Mutating a minibinder against a pyrophosphokinase

The target is 2-amino-4-hydroxy-6-hydroxymethyldihydropteridine pyrophosphokinase from Deferribacterales.

Target sequence: MNSVRRIILALGSNIGDRERNFADALKALSSLIIIDKVSSVYSTASLLRDGQADYYNICCSGCTGLSTDKLLTFIKKTEKELGREQSARWQSRLIDIDIIDFGGEIHESEGLAVPHKETANRSFVLYPLRDVDADYVHPVSGMSIDRLIAGLKDDLDIKKIGDLSWR

Starting binder: DEEIEAIIFFNLMKQAFDLAYEIESKEKLIRSEIIDMIFKMQGENGIEKLEKLIKKLEKELEKQK

Structure prediction before any mutation:
């Protein structure tokens, strides 16, 4: 049964004008999905770099008629197109887009994990996730978003920095 | 075909959402409610119900001109 699904995507960026990168990504994504909510922008220190540029993170919620495989393909195309002017291999891409939720379903296959396995453990996912779905329940653990946040053990200094204007 | 009907439904859903977005700024909250309402329309006669909603939105947009 190919029905429309509620989805949640997480977006991250640590290069250039990160808020503009989000706006460009959301506009591109909206060509094939419906986006009805976008979180505030959150900032954290980069875990993978020696105190370099802060990561910005958001979530968006919406609907898609695409299958998980087609949605992933569309997402990867979008990441590449936004990073086309970046020619550096082996470096951070302009934007990272992950599927956080796909109709509350569990998908595990080669190259695809929904929910992403780090979802329940990262403040930079959970805080923007709560902004777009305060009633979120993790499909594997059954834990509410508030329970997931209460159990966080990461030492990131996450900060809400503002709302995004993207339309 | 079930696959074709799902594609048609999503395209109409997107059309309805885009119309709701063009209606005044309060409509941002209305757009969220419209998405929930449309999502519940999936199934029997969903396409007909959604086409009727689109007509209502078109009339509302004309009133704002």

However plausible they seem, all structures and binding effects here are computed, not measured.

With F to L at binder position 10, is binding tightened or loosened relative to the reference (the best design so far, initially the starting binder)? Loosened, by the look of the prediction. From the first helix, F10 rests against target V4, L32, I33, I34, T64 and G65. The variant cannot be placed reliably, perhaps because leucine covers too little of this largely nonpolar patch.

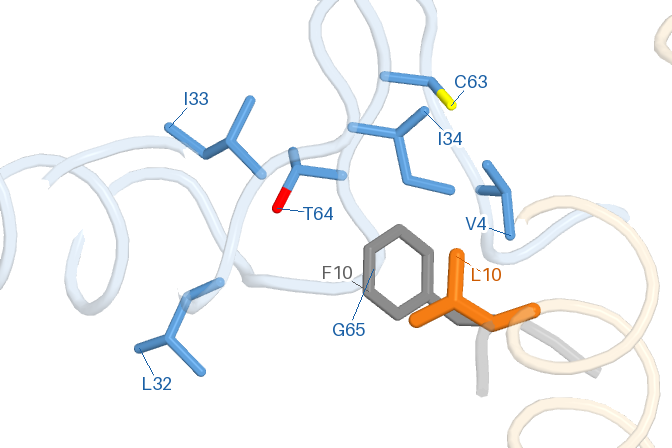
F to L at position 10 beside target V4, L32 and I34, with the old side chain gray, the new one orange and target residues blue. Dashes in these pictures mark polar contacts in a single prediction; only those that persist from model to model count as bonds in the text.

Claim: E to L at position 3 makes a better binder than the reference. Agree or disagree? Disagree; predicted binding is about equal. Binder E3 only grazes target N2, so there is probably little to lose, though the variant's placement is uncertain.

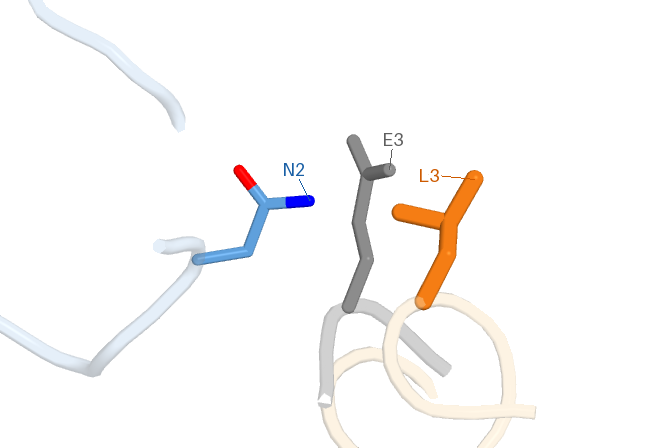
E to L at position 3, with target N2.

Is the variant with M to L at position 13 predicted to be the better binder? No, it is predicted to be comparable. M13, in the binder's first helix, lies against target V4, I34 and C63. Leucine's similar bulk and oiliness may let it substitute, but its own contacts are unresolved.

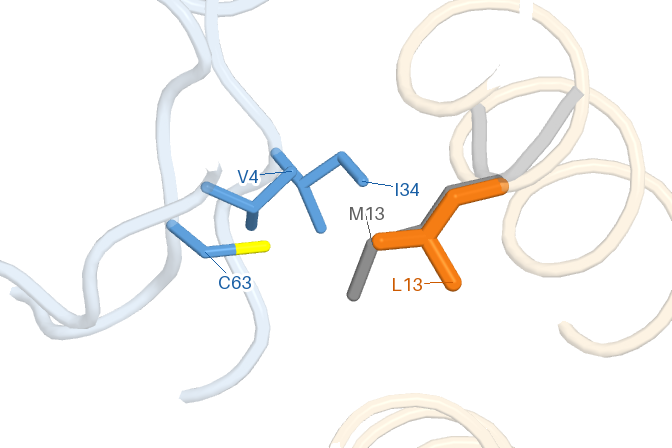
M to L at position 13, with target V4, I34 and C63.

What is the binding outcome of M to V at position 13? A predicted reduction, so methionine stays. No dependable pose emerges, but valine is shorter than methionine or leucine and may fall short of target V4, I34 and C63. It also suits helices less well.

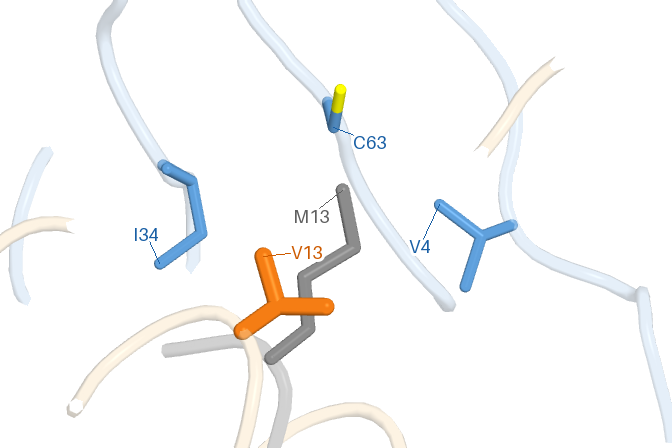
M to V at position 13, near target V4, I34 and C63.

True or false: combining F to M at position 17, A to G at position 20 and F to E at position 39 makes binding less tight. True, it is predicted to be less tight. In the reference, binder F17 meets target I34 and D36, A20 has no lasting contact, and F39 in the second helix covers target V4, R5, R6 and C63. Losing the rings or loosening the helix with glycine could each matter, but the pose is uncertain and no mutation is isolated.

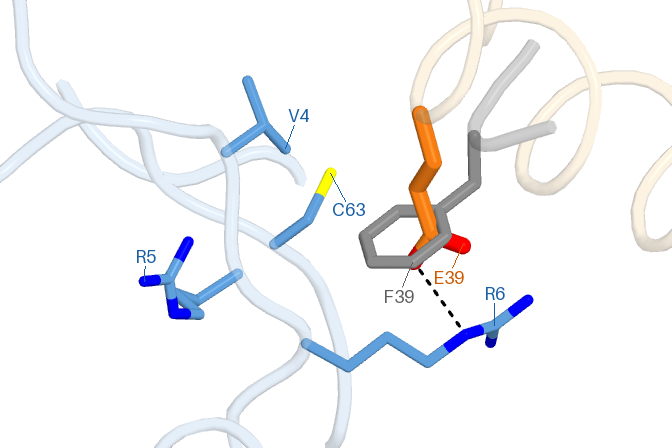
F to E at position 39, with target V4, R5, R6 and C63.

Explain what F to M at position 17, Y to F at position 21 and I to K at position 35 together do to binding. They impair predicted binding, and the reference stands. Before the mutations, binder F17 leans on target I34 and D36, Y21 on target R167, and I35 just brushes target R6, I34, D36 and C63. Lysine may sit poorly near the positive R6, though without a trustworthy pose the cause stays open.

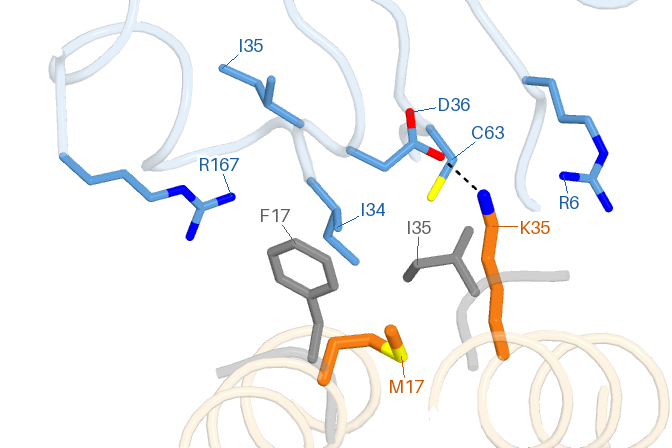
I to K at position 35 and F to M at position 17, with target R6, I34 and D36.

With A to L at position 6, is binding tightened or loosened? Tightened, according to the model, and this variant becomes the reference. In the binder's first helix, A6 touches only target N2, whereas L6 extends along the target loop to S3 and V4. Binder F9, F10 and I35 also gain contacts with target V4, C63 and D36, respectively. The larger nonpolar side chain seems to fill spare room and seat the binder more snugly.

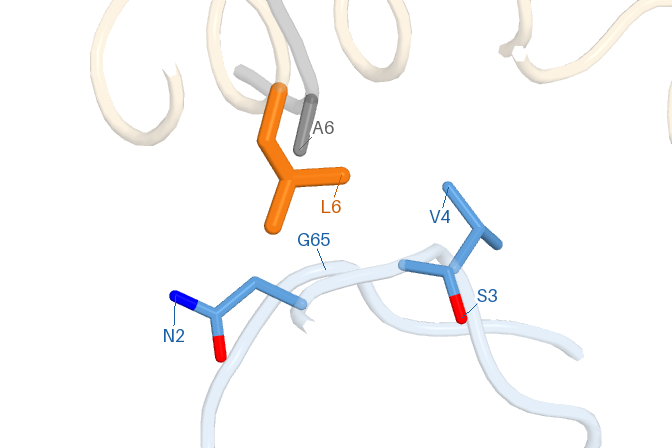
A to L at position 6, with target N2, S3 and V4.

Claim: L to D at position 6 improves on the reference. Agree or disagree? Disagree; predicted binding is far worse, so leucine stays. The variant has no well-defined pose. Short, charged aspartate is probably costly to shield from water where leucine lies against target N2, S3 and V4.

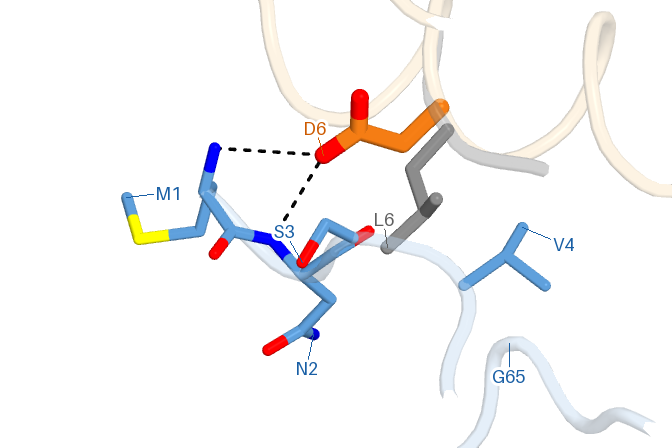
L to D at position 6, with target N2, S3, V4 and G65.

Is the variant with I to E at position 4 predicted to bind better? No, about the same, and it is not kept. Neither side chain holds a contact with the target, which likely explains why the added charge matters little.

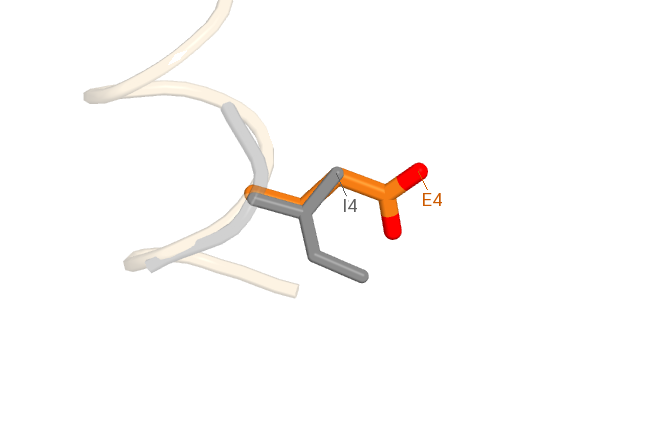
I to E at position 4, with no target residue close enough to draw.

What is the binding outcome of F to M at position 10? A reduction in computed binding. Methionine keeps target V4, I34, T64 and G65 but gives up L32, I33 and C63. Binder L6 also loses target V4, and binder K14 loses a hydrogen bond to the backbone of target S30. A flexible chain apparently fills this patch less fully than the ring.

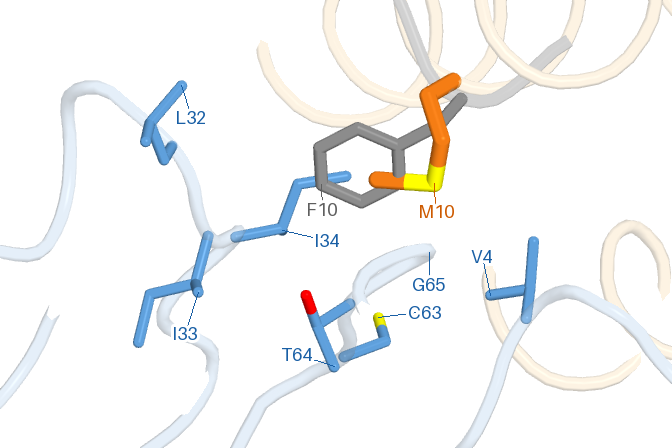
M replacing F at position 10, with target V4, L32, I33, I34 and C63.

True or false: with F to Y at position 10, the binder holds the target less tightly than the reference does. True, as modelled. Tyrosine hydrogen-bonds to the backbone of target L32, I34 and C63, but nonpolar contact with L32, I33 and C63 goes, and binder F17 leaves target D36. The new bonds may not repay the cost of burying a hydroxyl and disturbing the fit.

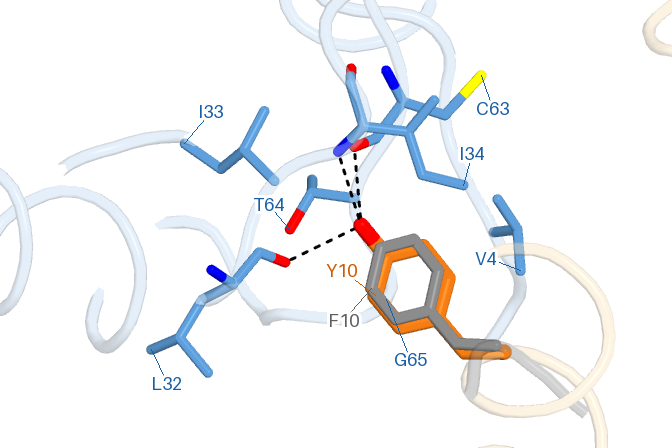
F to Y at position 10, with target L32, I34 and C63.

Explain what F to H at position 10 does to binding. It sharply impairs predicted binding. Where this variant sits is unclear, but histidine's smaller, polar ring is presumably a poor partner for target V4, L32 and I34.

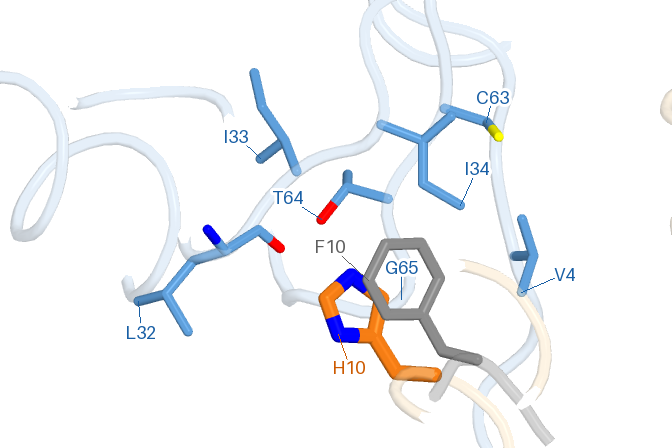
F to H at position 10, with target V4, L32 and I34.

With F to L at position 10, now alongside L6, is binding tightened or loosened? Greatly loosened, by the look of the prediction. Again no reliable pose forms. Leucine's nonpolar character alone seems unable to replace the broad ring that spans target V4, I34 and C63.

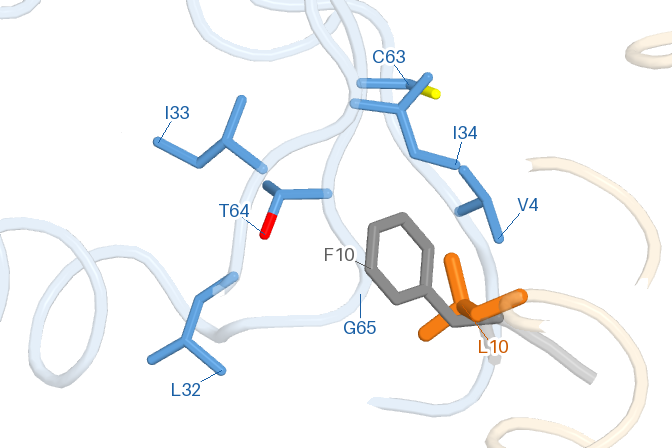
F to L at position 10, with target V4, I34 and C63.

Claim: Y to R at position 21 gives a better binder. Agree or disagree? Disagree; it is expected to bind worse. Both side chains reach target R167 from the binder's first helix, but arginine brings positive charges together, and repulsion is the likely cost.

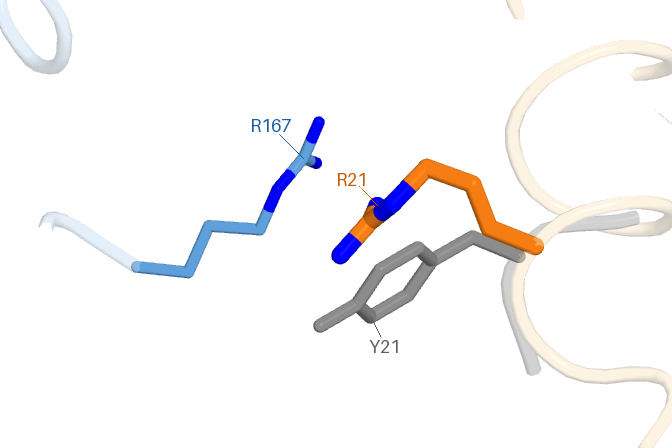
Y to R at position 21, with target R167.

Is the variant with V to replace F at position 10 predicted to be the better binder? No, it is predicted to be far worse, and F10 stays. Its position on the target is unsettled, but small, branched valine would probably leave much of the patch around target L32, I34 and C63 uncovered.

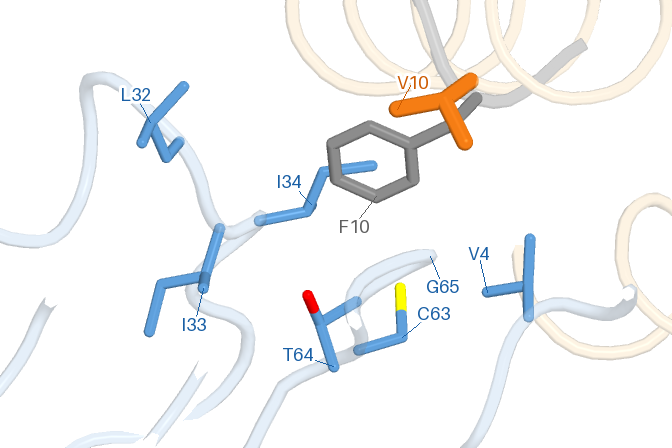
F to V at position 10, with target L32, I34 and C63.

What is the binding outcome of F to E at position 17, I to R at position 35 and D to I at position 36 together? A large predicted reduction. In the reference, binder F17 and I35 both touch target D36, while the binder's own D36 forms a salt bridge with target R6. The mutations remove that bridge and could put like charges near target D36 and R6. With no convincing pose, their separate effects remain unknown.

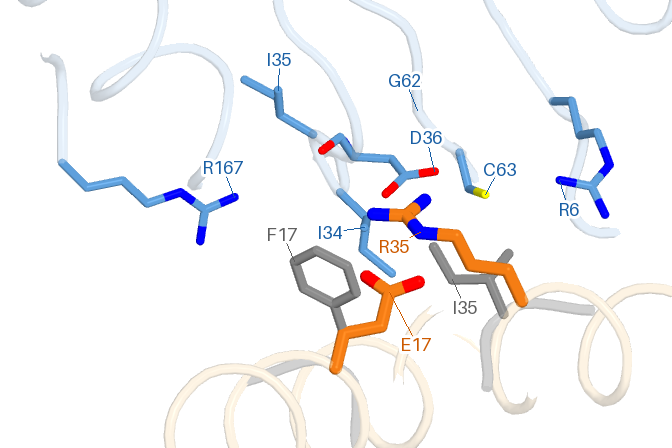
I to R at position 35 and F to E at position 17, laid onto the earlier design's pose, with target R6, I34 and D36.

True or false: combining I to S at position 30, I to M at position 35 and F to L at position 39 makes binding less tight. False; predicted binding is tighter, and all three enter the reference. Binder loop position 30 stays clear of the target. Where I35 touches target D36, M35 also reaches R6, I34, G62 and C63, while L39 keeps only V4 of the ring's former partners. Elsewhere, binder E3 gains a salt bridge with target K70 and binder R31 meets target D36, while some contacts disappear, including binder Y21's with target R167. Methionine may take over space the ring vacates, but no mutation can be credited alone.

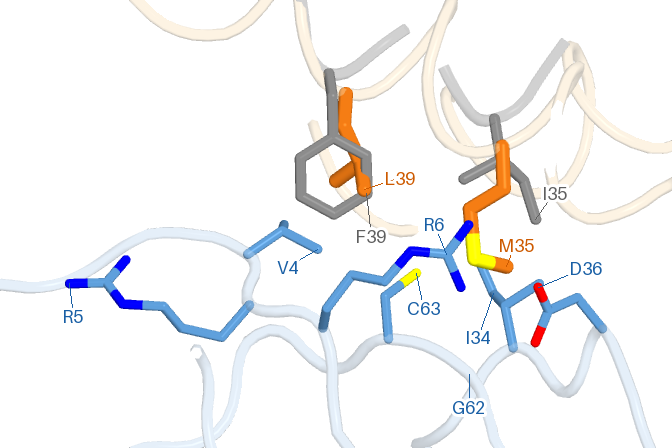
I to M at position 35 and F to L at position 39, with target V4, R6, I34, D36 and C63.

Explain what Y to F at position 21, on its own, does to binding. It enhances predicted binding and is carried forward. Removing the hydroxyl makes the side chain less polar, but neither ring steadily touches the target here, so the contacts do not explain the gain.

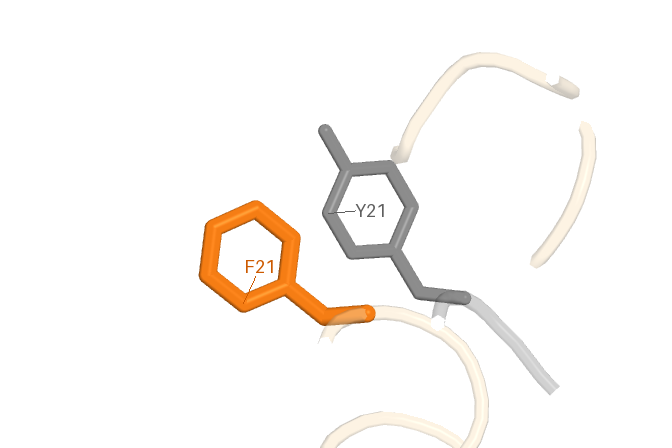
Y to F at position 21, with no target residue near enough to show.

This last variant is the best overall, with a confidently modelled interface and far better predicted binding than the starting binder. It carries L6, F21, S30, M35 and L39.

Final binder: DEEIELIIFFNLMKQAFDLAFEIESKEKLSRSEIMDMILKMQGENGIEKLEKLIKKLEKELEKQK

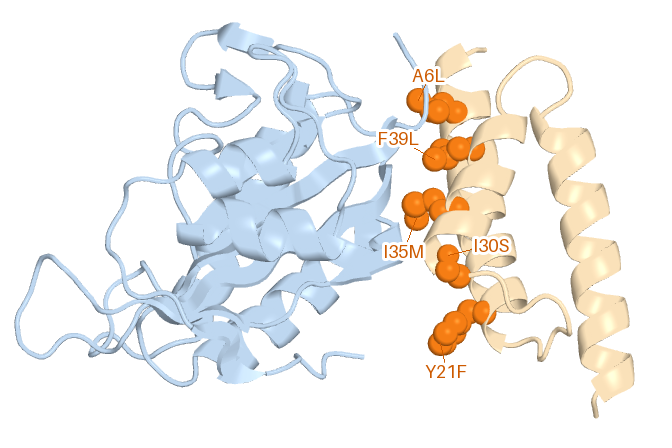
The final complex, with the target pale blue, the binder pale orange and side chains that differ from the start as orange spheres.

The predictions favor nonpolar coverage of target V4, I34 and C63. On the binder's first helix, that means phenylalanine at position 10, where every replacement fares worse, leucine at 6, and methionine or leucine at 13, with F9 and F17 alongside. On the second helix, they favor M35 and L39, tested only together with S30. Phenylalanine is preferred at 21, for unclear reasons.

Polar contacts complete the modelled interface, though none is tested alone: binder D36 pairs with target R6, binder S32 hydrogen-bonds to target R6 and D36, and binder Q42 to the backbone of target V4. The predictions argue against smaller or more polar side chains at binder position 10, aspartate at 6, valine at 13 and arginine at 21. Combinations that put charges at 17, 35 or 39 also fare worse.